Client: What is the target, and where does the binder sit?

Consultant: It is a bacterial DUF2441 domain-containing protein. A nanobody is modelled against a site made of helices, strands and adjoining loops.

Client: Here is the target sequence: MPNKYFFACSYPLEVGSVILPGNWGRIVGMYNTNGFGNPWIQYREDVFERVRRDEYPNLPSRLQSIFLCDSIENLREFLRVTNRAFDLTYEVSLVDPAEPVHRGCLSLLDFESKEGIDNFTRKAGLYWSGIGITRPEIVTTSRVRIDARI

And the starting nanobody: QVKLEESGGGLVQAGGSLRLSCAASERAKNAEAMAWFRQAPGAEREFVAVITRNRGRAYYADSVKGRFTISRDNAKVTVYLQMNNLKREDTAVYFCAVLMLSRTEDGYESQRYWGQGTQVTVSS

Co-folded model of the target and the binder:
Amino acid sequence: MPNKYFFACSYPLEVGSVILPGNWGRIVGMYNTNGFGNPWIQYREDVFERVRRDEYPNLPSRLQSIFLCDSIENLREFLRVTNRAFDLTYEVSLVDPAEPVHRGCLSLLDFESKEGIDNFTRKAGLYWSGIGITRPEIVTTSRVRIDARI
Amino acid sequence: QVKLEESGGGLVQAGGSLRLSCAASERAKNAEAMAWFRQAPGAEREFVAVITRNRGRAYYADSVKGRFTISRDNAKVTVYLQMNNLKREDTAVYFCAVLMLSRTEDGYESQRYWGQGTQVTVSS
């Protein structure tokens, strides 16, 4: 049986709609060009992508991916802690079986203000190892189909 | 399924050394990463070290950097942890783990497997 995944957005989606990956990469790209956002987030994403490219090339780039949860409970907790409690939630399925899927740990994305460059590289090495996950996220370059609103 | 068997644990004096080994099933010969974690009584499992397949780069927890060395023998499908200058706070059950990339109905999914653990006890 294929796994069920869960997705949230602020805006209604029709069942049967197909969502393209890559929105986060576009957002991070805006941090560079327009002075939007936290430059430490852009820097973190650059380090994570460099480590992926060099050491884990078969895993999906976060900058080209869509982010999902593997349980509705994890999705709702994520929405609560990020102040998105009114987002609509959907059950989704992956539609591109040739595309990679990675389960990473969201906790490794958190900033520790005094840790510096070596800590981001270490966190990236662990994130891409997919081991020791406390707050899971699903990362994939697959398109996703909306199966149901929940 | 992937089986992982740790060995090399034991009792050692502070300042001493131990070498841990983890033999993995043949299926894990192309594991994207192999790692060591540890868990002290009453604590959460914490990261120790990881080594990648692609370039064999190693990443370490700050608490062990400079004292521990992870290495990997792909022909034997085995990962090692050389632990030097051991301290009492290194006392824990040490677990090996692997990251596999496997074809599933959903695509190429990263999957992780854990060993059963080996006890390391550091005394004065």

Consultant: Numbering runs sequentially along each chain, not by an antibody scheme. The structures, and every verdict on whether binding rises, falls or holds, are computed rather than measured. Each step is compared with the best design so far, the reference.

Client: With Arg112→Lys in CDR3, is binding tightened or loosened?

Consultant: Greatly loosened, by the prediction. Arg112 lies against target Ile131, near the like-charged target Arg103. Lysine keeps the charge but yields no reliable pose, suggesting that arginine's shape matters.

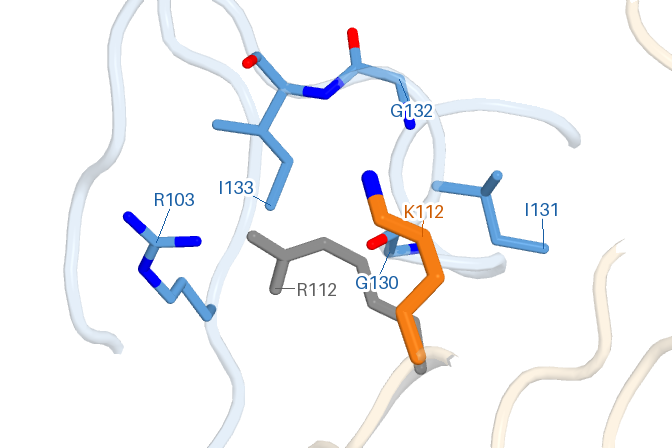
Arg112→Lys overlaid on the reference pose near target Arg103 and Ile131, with the old side chain gray, the new orange and target residues blue. The close-ups each come from a single predicted structure, whose polar contacts are dashed; only those that persist from model to model count as bonds in the text.

Client: What happens if we go with Leu99→Glu and Arg103→Phe in CDR3?

Consultant: Predicted binding gets much weaker. Leu99 rests on target Ser129, while binder Arg103 only grazes target Pro97. The variant cannot be placed with confidence. Burying a charge at 99 may be costly, but neither mutation is isolated.

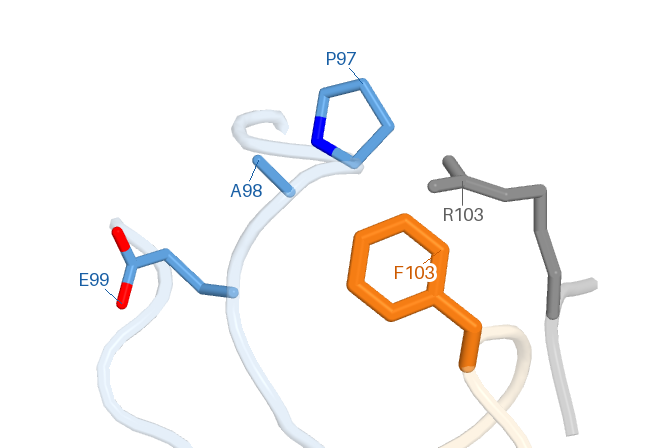
Binder Arg103→Phe overlaid on the reference pose near target Pro97, Ala98 and Glu99.

Client: What is the expected affinity change for Leu99→Ile?

Consultant: A large decrease. No dependable pose shows whether the contact with target Ser129 survives. Isoleucine is just as hydrophobic but branches nearer the backbone, so the fit may depend on shape.

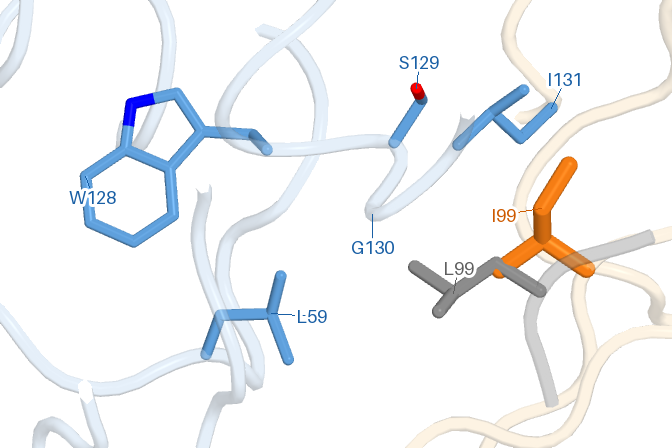
Leu99→Ile beside target Trp128, Ser129 and Ile131.

Client: How does Ala33→Gln in CDR1, with Leu99→Phe, compare with the reference?

Consultant: It probably underperforms by far. Ala33 just brushes target Tyr56 and Ser129, and Leu99 also meets that serine. Both replacements add bulk and might crowd this spot, though the pose is uncertain and either could be responsible.

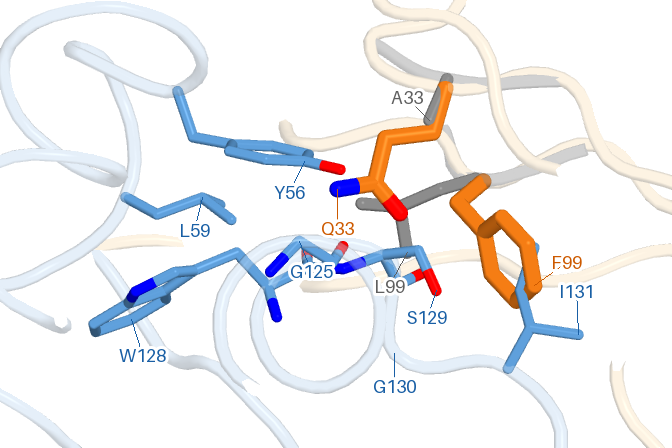
Ala33→Gln and Leu99→Phe overlaid on the reference pose near target Tyr56 and Ser129.

Client: Does Glu105→Val in CDR3 tighten or loosen binding?

Consultant: It is predicted to loosen it sharply. Glu105 touches target Met1, and the valine variant has no trustworthy pose. That modest contact does not explain so large a loss.

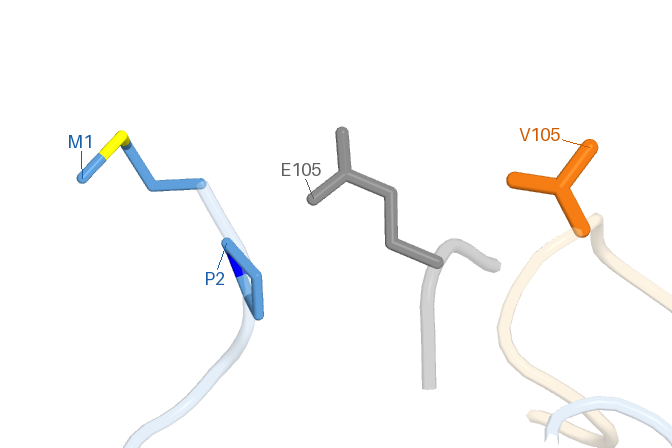
Glu105→Val overlaid on the reference pose near target Met1 and Pro2.

Client: What happens with Glu109→Asp, also in CDR3?

Consultant: Computed binding gets far weaker. Glu109 hydrogen-bonds to target Tyr5 and leans on target Val101. The shorter aspartate may offer charge with too little packing surface, though no firm pose confirms this.

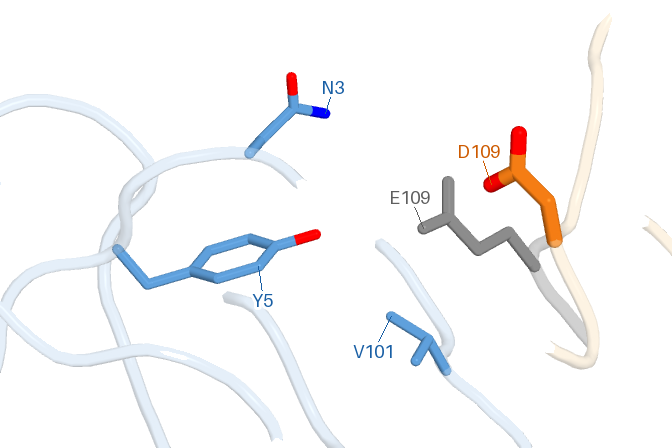
Glu109→Asp beside target Asn3, Tyr5 and Val101.

Client: What affinity change is expected from Asn54→Thr with Arg57→Ala in CDR2?

Consultant: A decrease. Asn54 hydrogen-bonds to the backbone of target Asp54 and touches target Glu55 and Pro57; Arg57 also lies against that glutamate. Placement becomes uncertain, and losing either residue's contacts could be the cause.

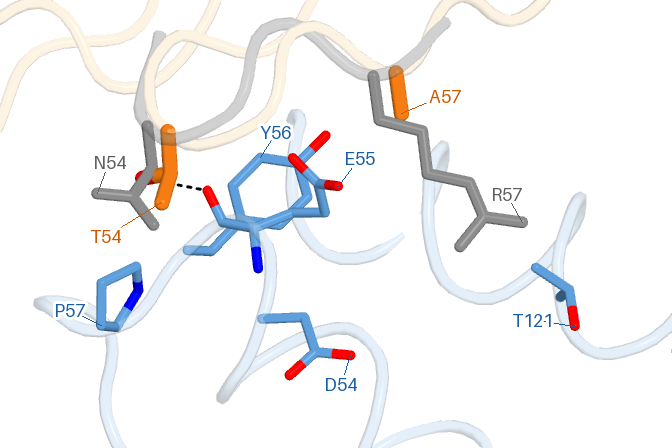
Asn54→Thr and Arg57→Ala beside target Asp54, Glu55 and Pro57.

Client: How does Arg112→Gly fare against the reference?

Consultant: It probably falls far short. Glycine removes the charge near target Arg103, but also the side chain covering target Ile131, and no convincing pose emerges. As with lysine, something particular to arginine seems lost.

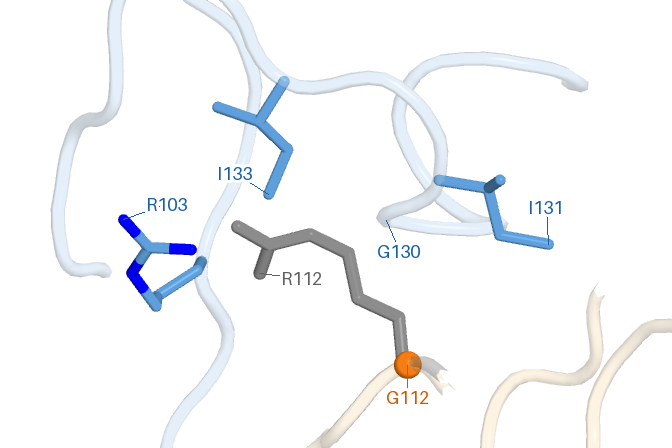
Arg112→Gly beside target Arg103 and Ile131.

Client: With Glu32→Ile in CDR1, is binding tighter or looser?

Consultant: Much looser, as modelled. Glu32 hydrogen-bonds to target Asn58, which isoleucine's side chain cannot do. That may explain the loss, although the variant's pose is unresolved.

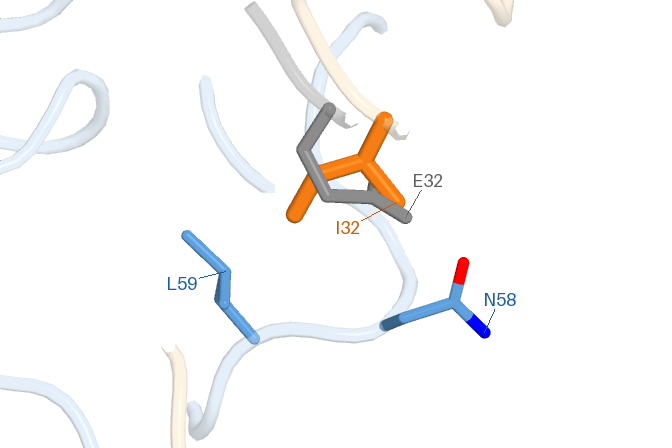
Glu32→Ile beside target Asn58 and Leu59.

Client: What if we go with Glu105→Asp?

Consultant: Predicted binding gets weaker. The charge stays, yet the pose is unreliable. Aspartate and valine are both shorter than glutamate, so reach toward target Met1 might matter in this reference.

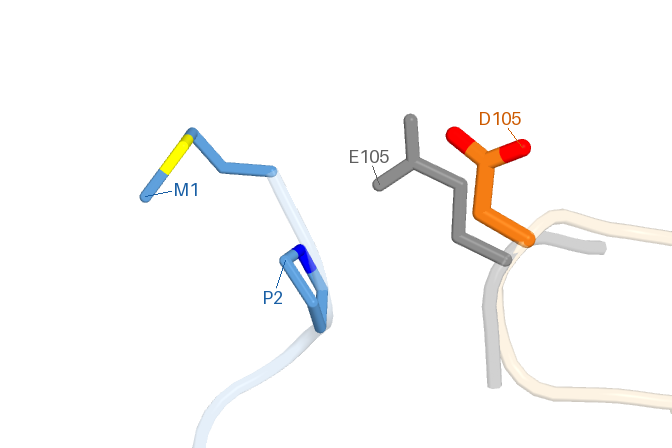
Glu105→Asp beside target Met1 and Pro2.

Client: What is the expected affinity change for Arg57→Tyr?

Consultant: A steep decrease. Arg57 puts a positive side chain against target Glu55, whereas the tyrosine variant finds no settled pose. This acidic patch plausibly prefers a cation, which also fits the earlier pair containing alanine.

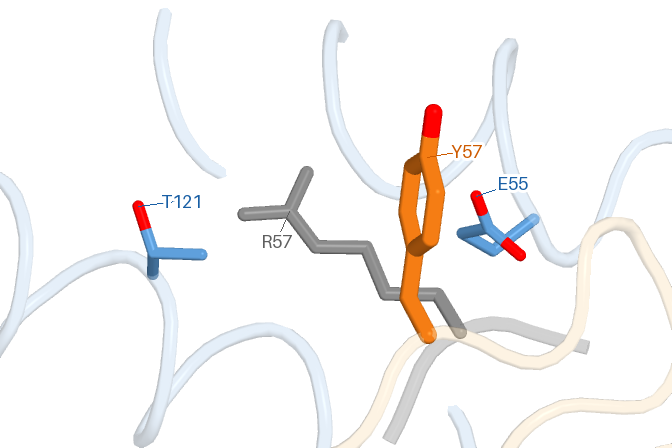
Arg57→Tyr beside target Glu55 and Thr121.

Client: How does Glu109→Phe compare with the reference?

Consultant: It probably outperforms it by a wide margin, and becomes the new reference. Phenylalanine gives up the hydrogen bond to target Tyr5 but covers target Leu94 as well as Val101. This patch seems to prefer a ring to an acid, consistent with the aspartate result.

Nearby, binder Tyr108 gains contact with target Glu99 and Pro100. Binder Glu105 leaves target Met1, and binder Asp106 loses its hydrogen bonds to target Asn3, so those contacts appear dispensable here.

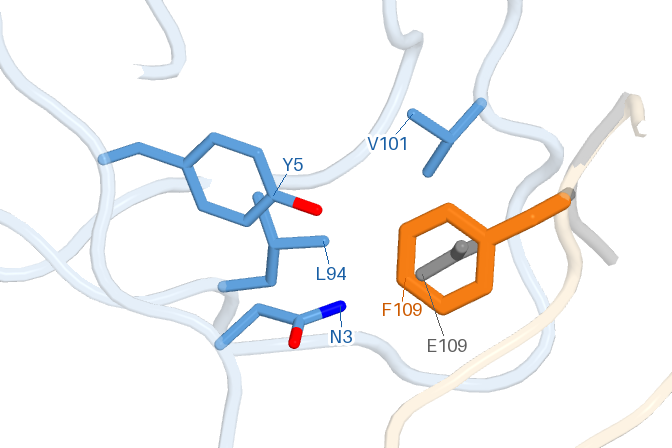
Glu109→Phe beside target Tyr5, Leu94 and Val101.

Client: With Asn54→Arg added, is binding tightened or loosened?

Consultant: Seemingly neither, by the prediction, so Asn54 stays. Arginine makes the same hydrogen bond to the target Asp54 backbone and still touches target Glu55 and Pro57. Binder Arg55 gains a bond to that backbone, while binder Glu32 trades its bond to target Asn58 for contact with target Tyr56. These shifts may cancel.

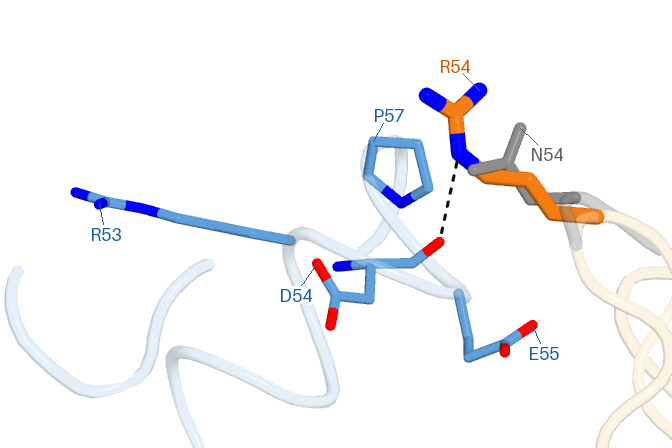
Asn54→Arg beside target Asp54, Glu55 and Pro57.

Client: What happens to binding with Ala33→Ser?

Consultant: It is predicted to improve, and the mutation is carried forward. Where alanine hardly reaches target Tyr56, serine sits against it and forms a hydrogen bond. A small hydroxyl may suit a space too tight for glutamine. Elsewhere, binder Glu32 also meets that tyrosine, binder Asp62 forms a salt bridge with target Arg122, and binder Arg112 bonds to the target Ser129 backbone.

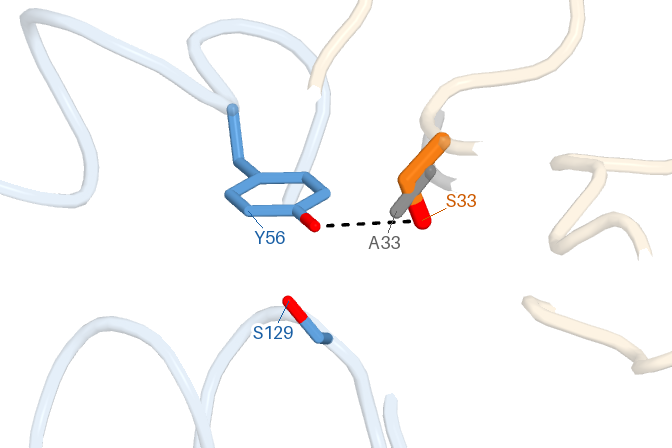
Ala33→Ser beside target Tyr56 and Ser129.

Client: What affinity change is expected from Tyr108→Leu with Phe109→His in CDR3?

Consultant: An increase, so both join the reference. Leu108 loses tyrosine's packing against target Ala98, Glu99 and Pro100. Its backbone still pairs with target Val101, while its other backbone partner shifts from target Pro97 to Glu99.

His109 keeps contact with target Val101 but not Met1 or Leu94, which Phe109 touches in the preceding reference; binder Asp106 now meets that leucine. The altered backbone pairing may help, but the contacts do not clearly explain the gain, and neither mutation can take sole credit.

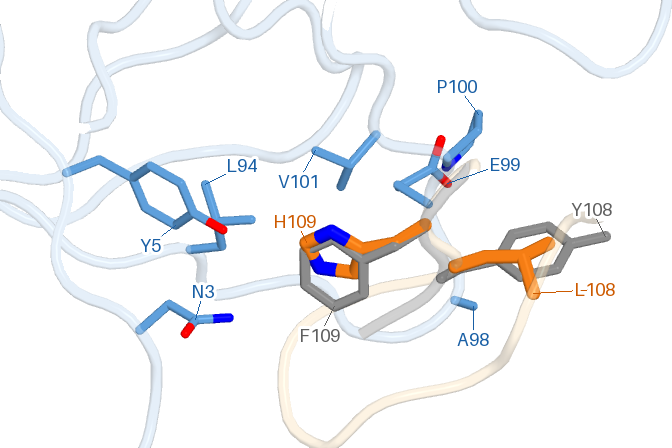
Tyr108→Leu and Phe109→His beside target Leu94, Glu99 and Val101.

Client: Which design is best overall?

Consultant: The one carrying Ala33→Ser, Tyr108→Leu and Glu109→His, the last reached through phenylalanine. It is predicted to bind far better than the start, with a confidently modelled interface.

Its sequence is: QVKLEESGGGLVQAGGSLRLSCAASERAKNAESMAWFRQAPGAEREFVAVITRNRGRAYYADSVKGRFTISRDNAKVTVYLQMNNLKREDTAVYFCAVLMLSRTEDGLHSQRYWGQGTQVTVSS

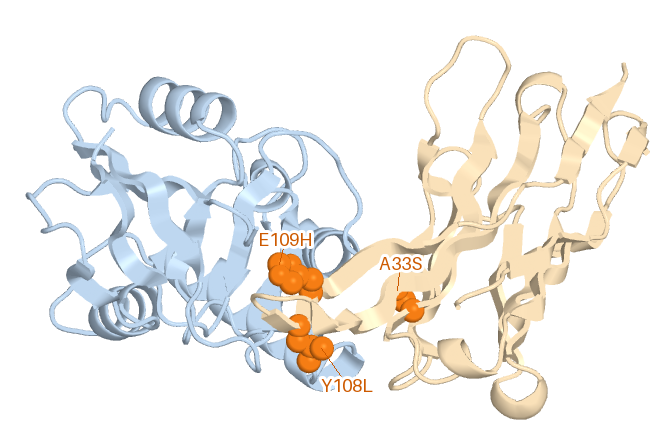
The whole final complex, with the target pale blue, the binder pale orange, and the changed side chains Ser33, Leu108 and His109 as orange spheres.

Client: So what does this target want from a binder?

Consultant: The predictions favor a CDR3 whose backbone at 108 and 110 pairs with the target around Val101, with a ring rather than an acid at 109. Histidine there is supported only alongside Leu108. In CDR1, they favor a small hydrogen-bonding residue at 33 for target Tyr56 and a polar partner at 32 for target Asn58.

In CDR2, Arg55 and Arg57 face the target's acidic Asp54 and Glu55, while binder position 54 accepts asparagine or arginine. Framework Phe37 and Phe47 cover target Ile131, though no step tests them.

The predictions also favor keeping Leu99, Glu105 and Arg112, where even conservative mutations fare poorly in the starting design. They argue against removing the charge at 57 or adding bulk at 33 and 99 together.